# Mutating a nanobody against an HdeA/HdeB family protein

The target was an HdeA/HdeB family protein from Alphaproteobacteria.

Target sequence: MHRRLVTAALLPLLLAAPAAAETLANDYPTEARAEYVFTCMTVNGQTQDMLRRCSCSIDTIASILPYDNFVSAETVLRMRIGGGERTALFRGSPTMQAVAADLRRAQAEAEMVCF

Starting nanobody, numbered sequentially along the chain: EVQVVESGGGLVQPGGSLRLSCAASGFNSFEDDFYIGWYRQAPGNQHERVAIINIDGNTKYPDSVKGRFTISRDNAKNTGYLQMNSLKSEDTAVYYCAAFESVIPGLKYWGQGTQVTVSS

This is the structural model for those sequences.
Amino acid sequence: MHRRLVTAALLPLLLAAPAAAETLANDYPTEARAEYVFTCMTVNGQTQDMLRRCSCSIDTIASILPYDNFVSAETVLRMRIGGGERTALFRGSPTMQAVAADLRRAQAEAEMVCF
Amino acid sequence: EVQVVESGGGLVQPGGSLRLSCAASGFNSFEDDFYIGWYRQAPGNQHERVAIINIDGNTKYPDSVKGRFTISRDNAKNTGYLQMNSLKSEDTAVYYCAAFESVIPGLKYWGQGTQVTVSS
């Protein structure tokens, strides 16, 4: 008998072919991703194509940046918009600068990949 | 009121070079809070992103221009630049600079555009 089927010998572990999930798992809550997509579409347009691109954007960010870091960075960046003493405090903190920079890097990647 | 102004467009022959400039003003803090991106639009098409740079100097390019276009910024002048080399007829478009805030998804402050024409 021929052994040709053995080459498709999905035998072992090909069967458990991983979902290529060696990257950071998406730990963003559904509401956070939905809010991001809603805001993104408000700025860029209310089309199916833009829904796809905005969804791509938050998923790309999530593949790079853990949700806790996203929340921290967003808080820092929003406080910079406010100005005043609170803003000066965040500008002087190397830790707060690094947190904000990580989000900015993730957003730059998402902009390039998805738009 | 953030304002963005492009300059440096013009007519060049295929294989030529141009350098575009992007002057941004009106940000509360430039050193920390904005990215510069270059986009282009040919008639009948949507905007195509051609380069982005953050304040740390990290850059991204699509494959259509990688190796030919170089984005840079001079934070002291609040100015971004796009060096375009080895230009092709398909690079003909209106080029727009955008400065954008990283917290609000996709919020960009656009300039008026500068025409680049590559014609043999």

All structures and outcomes described here were predicted by a structural model and, however plausible, were not checked by experiment.

## The CDR3 and CDR1 loops

Trial 1 tested S102T in the binder's CDR3, and the predicted effect was inconsequential. Threonine kept the hydroxyl and added a methyl group, but neither design could be placed reliably on the target. The starting design remained the parent sequence, the best so far and the base for the next mutation.

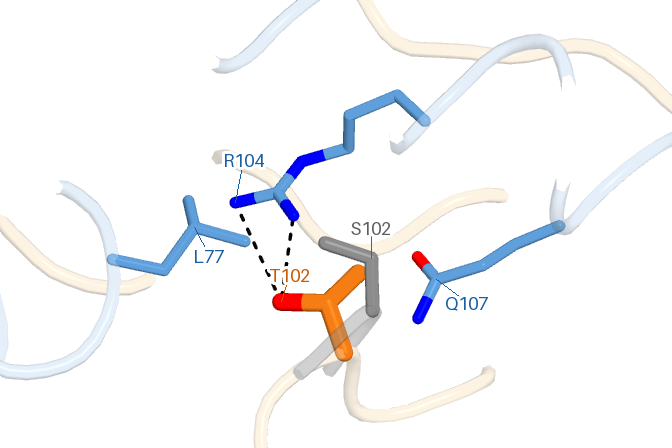
S102T, with the old side chain in gray, the new one in orange, and target residues L77, R104 and Q107 in blue. Only one of the repeated predictions is pictured each time, with dashes for its possible hydrogen bonds; the discussion ignores those that don't recur across predictions.

Introduced into CDR3 in trial 2, V103I left the predicted affinity about the same. The slightly larger hydrophobic side chain still gave no dependable binding position, and it was not kept.

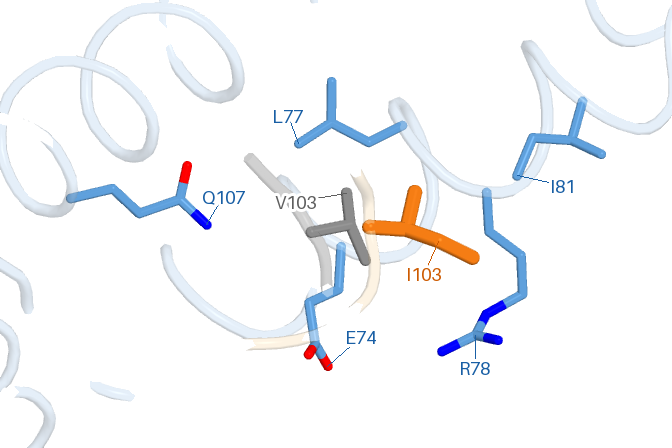
V103I, shown with target residues L77, R78 and I81.

Trial 3 paired S29D and D33N in CDR1. Relative to the parent sequence, predicted affinity was neither raised nor lowered. Moving a negative charge along the loop left the binder's placement uncertain, so both mutations were dropped.

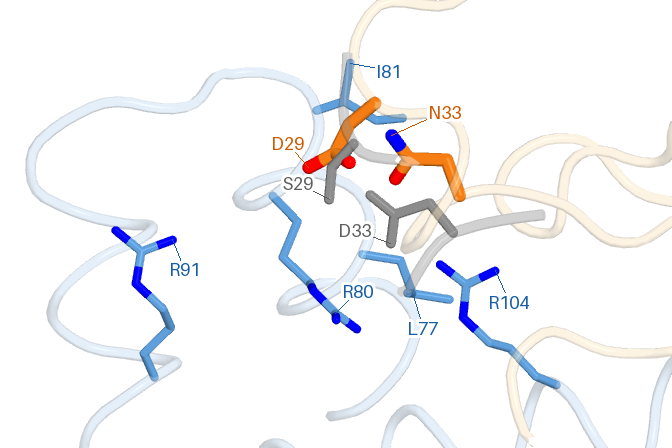
S29D and D33N, shown with target residues R80, R91 and R104.

## CDR2 and its neighbouring loops

Trial 4 tested N54T with N58D in CDR2, and the predicted effect was strongly beneficial. The binder now took up a defined position, with its T54 against target R104 and its D58 in a salt bridge with target R105. An acid plausibly suited this arginine-bearing helix, although neither mutation was tested alone. Both entered the parent sequence.

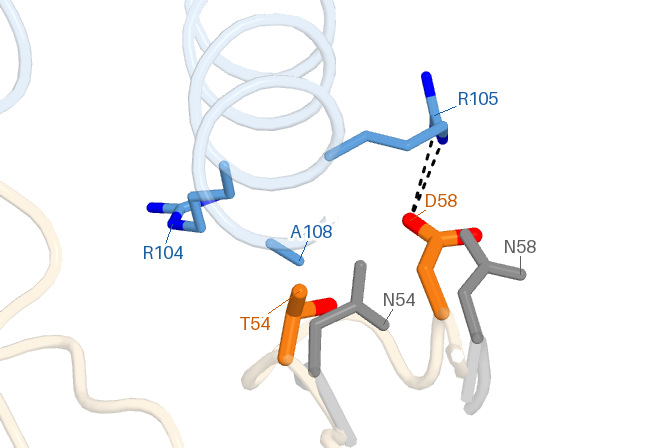
N54T and N58D, shown with target residues R104, R105 and A108.

Introduced together in trial 5, D56E and V103D badly compromised the predicted affinity. Binder E56 retained the salt bridge to target R104 but no longer packed against that residue. In CDR3, V103 had rested on target L77 and I81, whereas D103 reached only I81. A charge probably fitted this hydrophobic patch poorly, though either mutation could have contributed. Neither was kept.

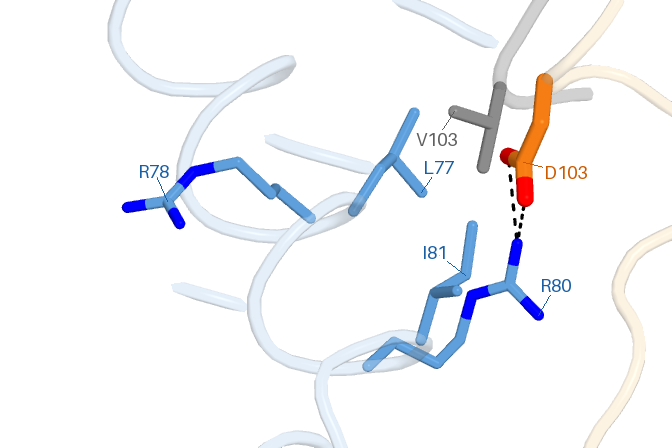
V103D, shown with target residues L77, R78 and I81.

Trial 6 combined D56I with G106L in CDR3. Predicted affinity fell far below that of the parent sequence, and the rejected variant had no reliable placement. Isoleucine could not reproduce the salt bridge from binder D56 to target R104, and leucine may have crowded the spot where binder G106 had grazed target N44.

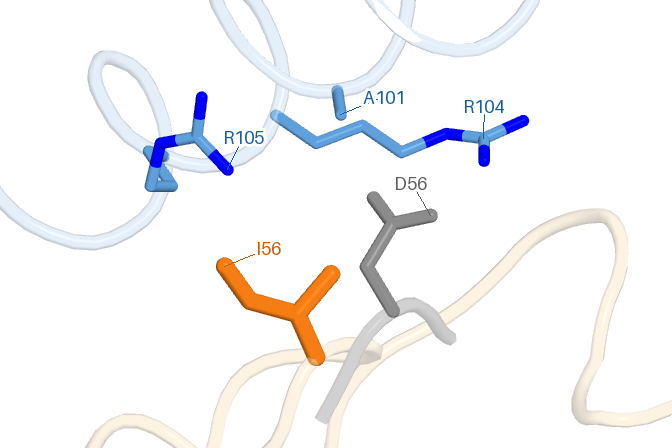
D56I, shown with target residues A101, R104 and R105.

Trial 7 tested E31F with I52L, and the computed verdict was strongly detrimental. Binder E31 had only brushed target R80 and R91, while I52 had lain against target E111 and M112. Losing an acid near two arginines or changing the branching at position 52 might have mattered, but the variant gave no trustworthy complex to inspect. It was discarded.

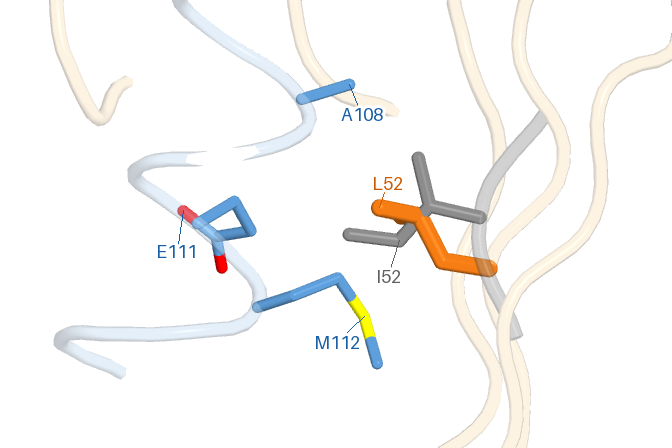
I52L, shown with target residues A108, E111 and M112.

Introduced into CDR2 in trial 8, D56E and D58S gave a much weaker predicted affinity. Binder S58 still touched target R105 but had no charge for the salt bridge. Binder E56 again kept its salt bridge to target R104 without the packing, and binder K60 lost contact with target A108. The parent sequence stood.

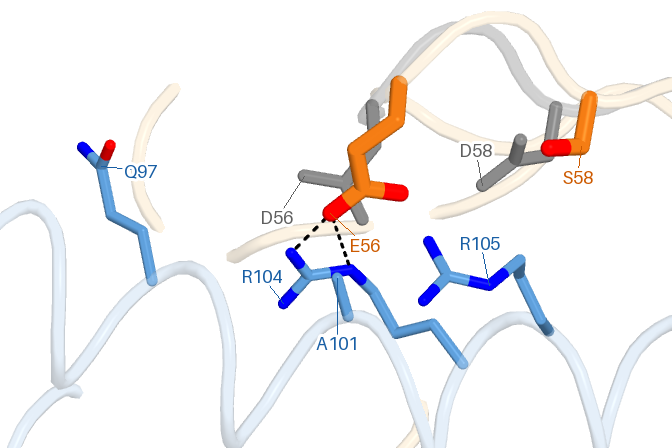
D56E and D58S, shown with target residues A101, R104 and R105.

Trial 9 paired D56E with D58N, and predicted affinity was again sharply lowered. Asparagine, similar to aspartate in size but neutral, only skimmed target R105. Binder Y35 also lost its hydrogen bond to the backbone of target R104, and binder T54 and K60 lost packing contacts. Both rejected replacements of D58 suggested that its charge mattered, although each had come with D56E.

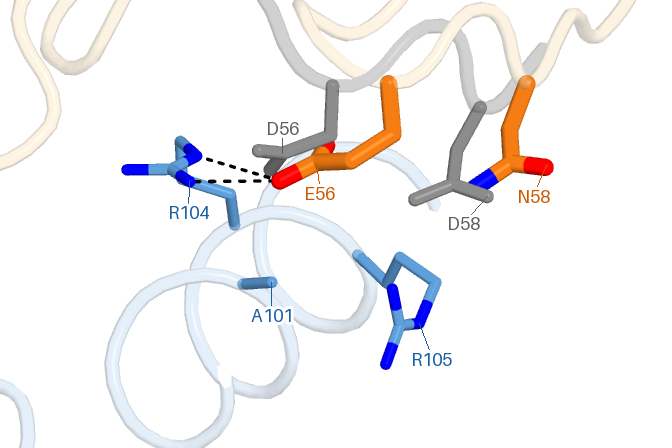
D56E and D58N, shown with target residues A101, R104 and R105.

## CDR3 and the surrounding interface

Trial 10 tested L107K in CDR3, and the predicted effect was beneficial. Leucine had packed against target V43, which lysine touched only lightly, so the local contact did not explain the gain. Elsewhere, binder I104 gained packing with target Y36, L103 and Q107, while binder D33 and V103 lost theirs with target R104 and L77, respectively. Lysine's preference for water may have let the loop settle differently. L107K joined the parent sequence.

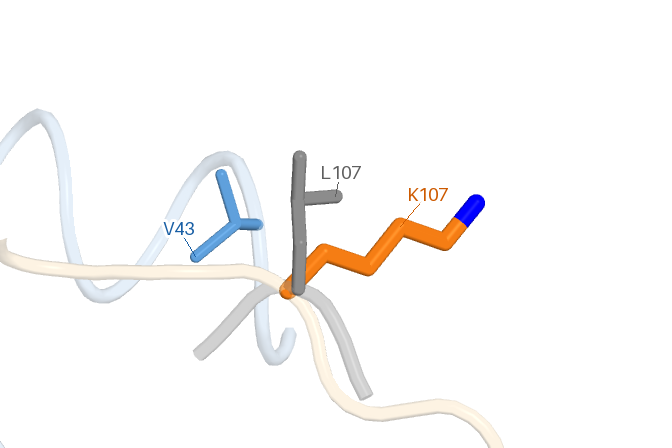
L107K, shown with target residue V43.

Introduced into CDR3 in trial 11, P105A and K108G severely compromised the predicted affinity. Binder P105 had nestled against target Y36, T39 and C40, and binder K108 had formed a salt bridge with target E111. The mutations removed a rigid ring and a charge at once, probably loosening the loop as well. The variant could not be placed with confidence and was set aside.

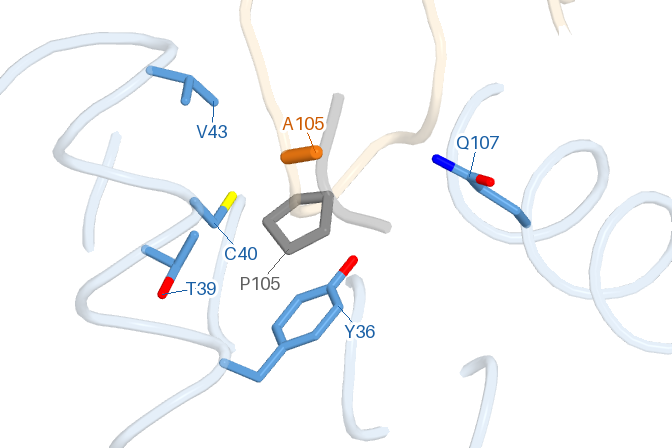
P105A, with the variant laid onto the earlier design's pose, shown with target residues Y36, T39 and C40.

Trial 12 returned to CDR2 with D56E alone. Relative to the parent sequence, predicted affinity was lowered, and D56 stayed. Both acids packed against target A101 and R104 and formed the R104 salt bridge, so the contacts offered no explanation. Perhaps the longer glutamate was harder to hold in place. The larger losses in trials 5, 8 and 9 suggested that V103D, D58S and D58N had added costs of their own, though those trials used an earlier parent sequence.

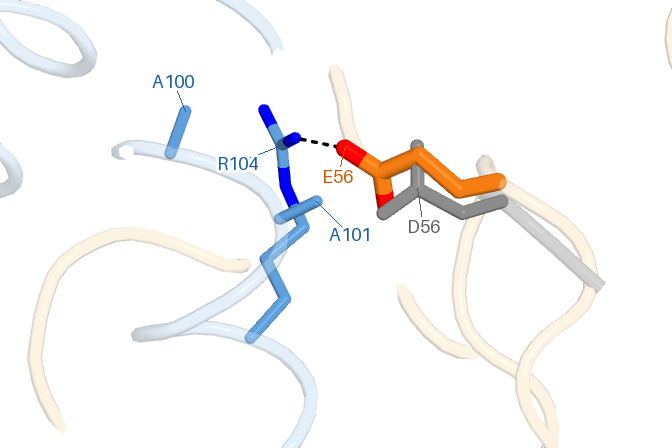
D56E, shown with target residues A100, A101 and R104.

Trial 13 tested E31Y with I104H, and the predicted effect was detrimental. Binder I104 had sat among target Y36, F70, L103 and Q107, and histidine traded that packing for a hydrogen bond to target E74. Binder E31 had leaned on target R91, whereas tyrosine only grazed R80 and R91. Lost hydrophobic packing was a plausible cause, but the two effects could not be separated. Neither mutation was kept.

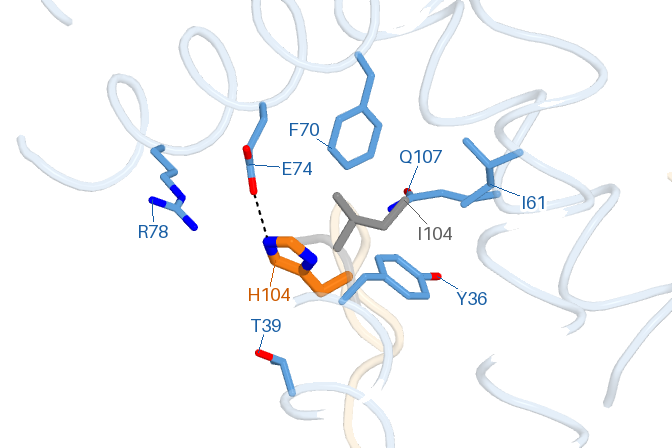
I104H, shown with target residues Y36, F70, E74 and Q107.

Introduced together in trial 14, I52K and S102R greatly weakened the predicted affinity and left no credible binding position. Lysine put a charge where binder I52 had fitted against target A108, E111 and M112. Arginine added bulk and positive charge where binder S102 had lightly touched target L77, R104 and Q107. Either could have disrupted the interface, and both were dropped.

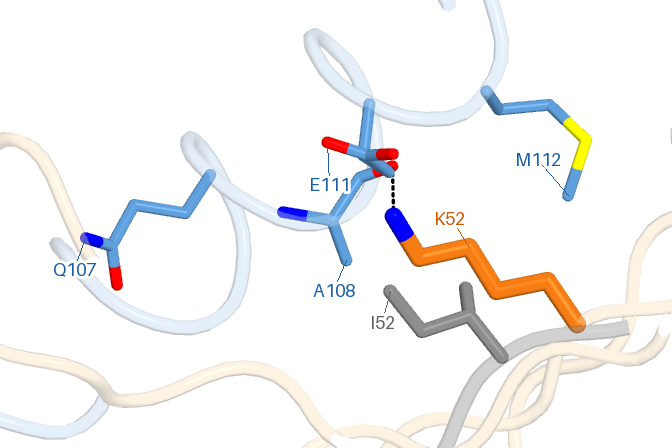
I52K, shown with target residues A108, E111 and M112.

Trial 15 examined S102I alone, and predicted affinity fell below that of the parent sequence. Isoleucine packed against target R104 but gave up serine's light contacts with target L77 and Q107. Serine was retained. The site seemed to prefer a small polar residue, a reading consistent with the arginine variant and with the neutral result for threonine, though that came before the binder had a defined position.

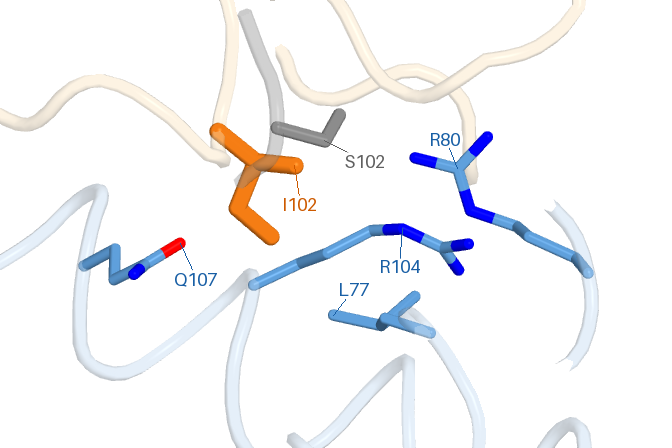
S102I, shown with target residues L77, R104 and Q107.

## The bases of CDR1 and CDR3

Trial 16 tested Y35A with F100L, and the computed verdict was beneficial. Binder Y35 had packed against target R104, Q107 and A108, with hydrogen bonds to Q107 and the R104 backbone, whereas alanine made no consistent contact. Binder L100 preserved phenylalanine's contact with target E111, and binder D33 gained packing with target R80. These contacts did not readily explain the improvement. Smaller side chains may have given the loops room to settle, but neither mutation could be credited alone. Both were kept.

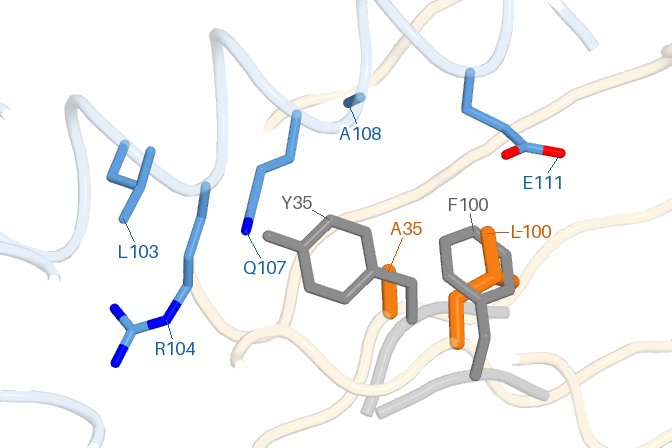
Y35A and F100L, shown with target residues R104, Q107, A108 and E111.

## The whole interface

The best design overall carried Y35A, N54T, N58D, F100L and L107K. It was predicted to bind far better than the starting nanobody, through a confidently modelled interface.

Final sequence: EVQVVESGGGLVQPGGSLRLSCAASGFNSFEDDFAIGWYRQAPGNQHERVAIITIDGDTKYPDSVKGRFTISRDNAKNTGYLQMNSLKSEDTAVYYCAALESVIPGKKYWGQGTQVTVSS

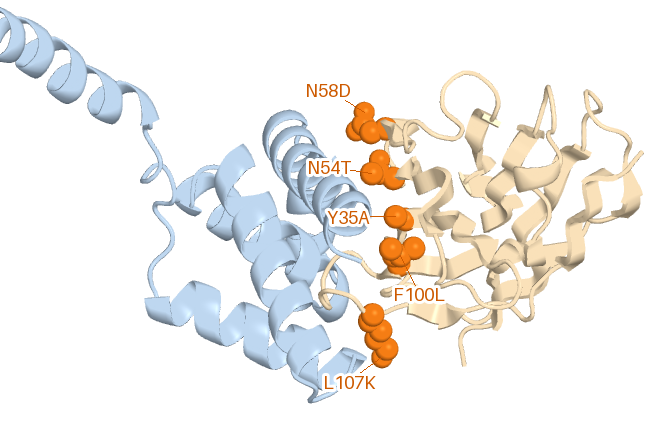
The final complex, with the target in pale blue, the binder in pale orange, and side chains that differ from the start as orange spheres.

The predictions favored a binder that matched the charges along the target helix running through R104 and E111. Binder aspartates at 33 and 56 paired with target R104, and one at 58 with target R105, while binder K60 and K108 paired with target E109 and E111, respectively. Binder I52, T54, I55 and L100 supplied uncharged packing along the same helix. From the binder's framework, Y39 hydrogen-bonded to target E111, and R49 to the backbone of target M112 and F115.

In CDR3, the predictions favored nonpolar side chains at 103 to 105. In the final model, binder V103 met target L77 and R78, I104 met target V43, and P105 met target Y36, T39 and C40. Serine at binder position 102 and lysine at 107 were also preferred, as was the smaller pair of A35 and L100.

The clearest changes to avoid, each predicted to weaken binding on its own, were lengthening binder D56 to glutamate and enlarging S102 to isoleucine. On the less direct evidence of paired mutations, the predictions also disfavored neutralizing binder D56 or D58, putting charged or polar residues at 52, 103 or 104, and trimming P105 and K108 together.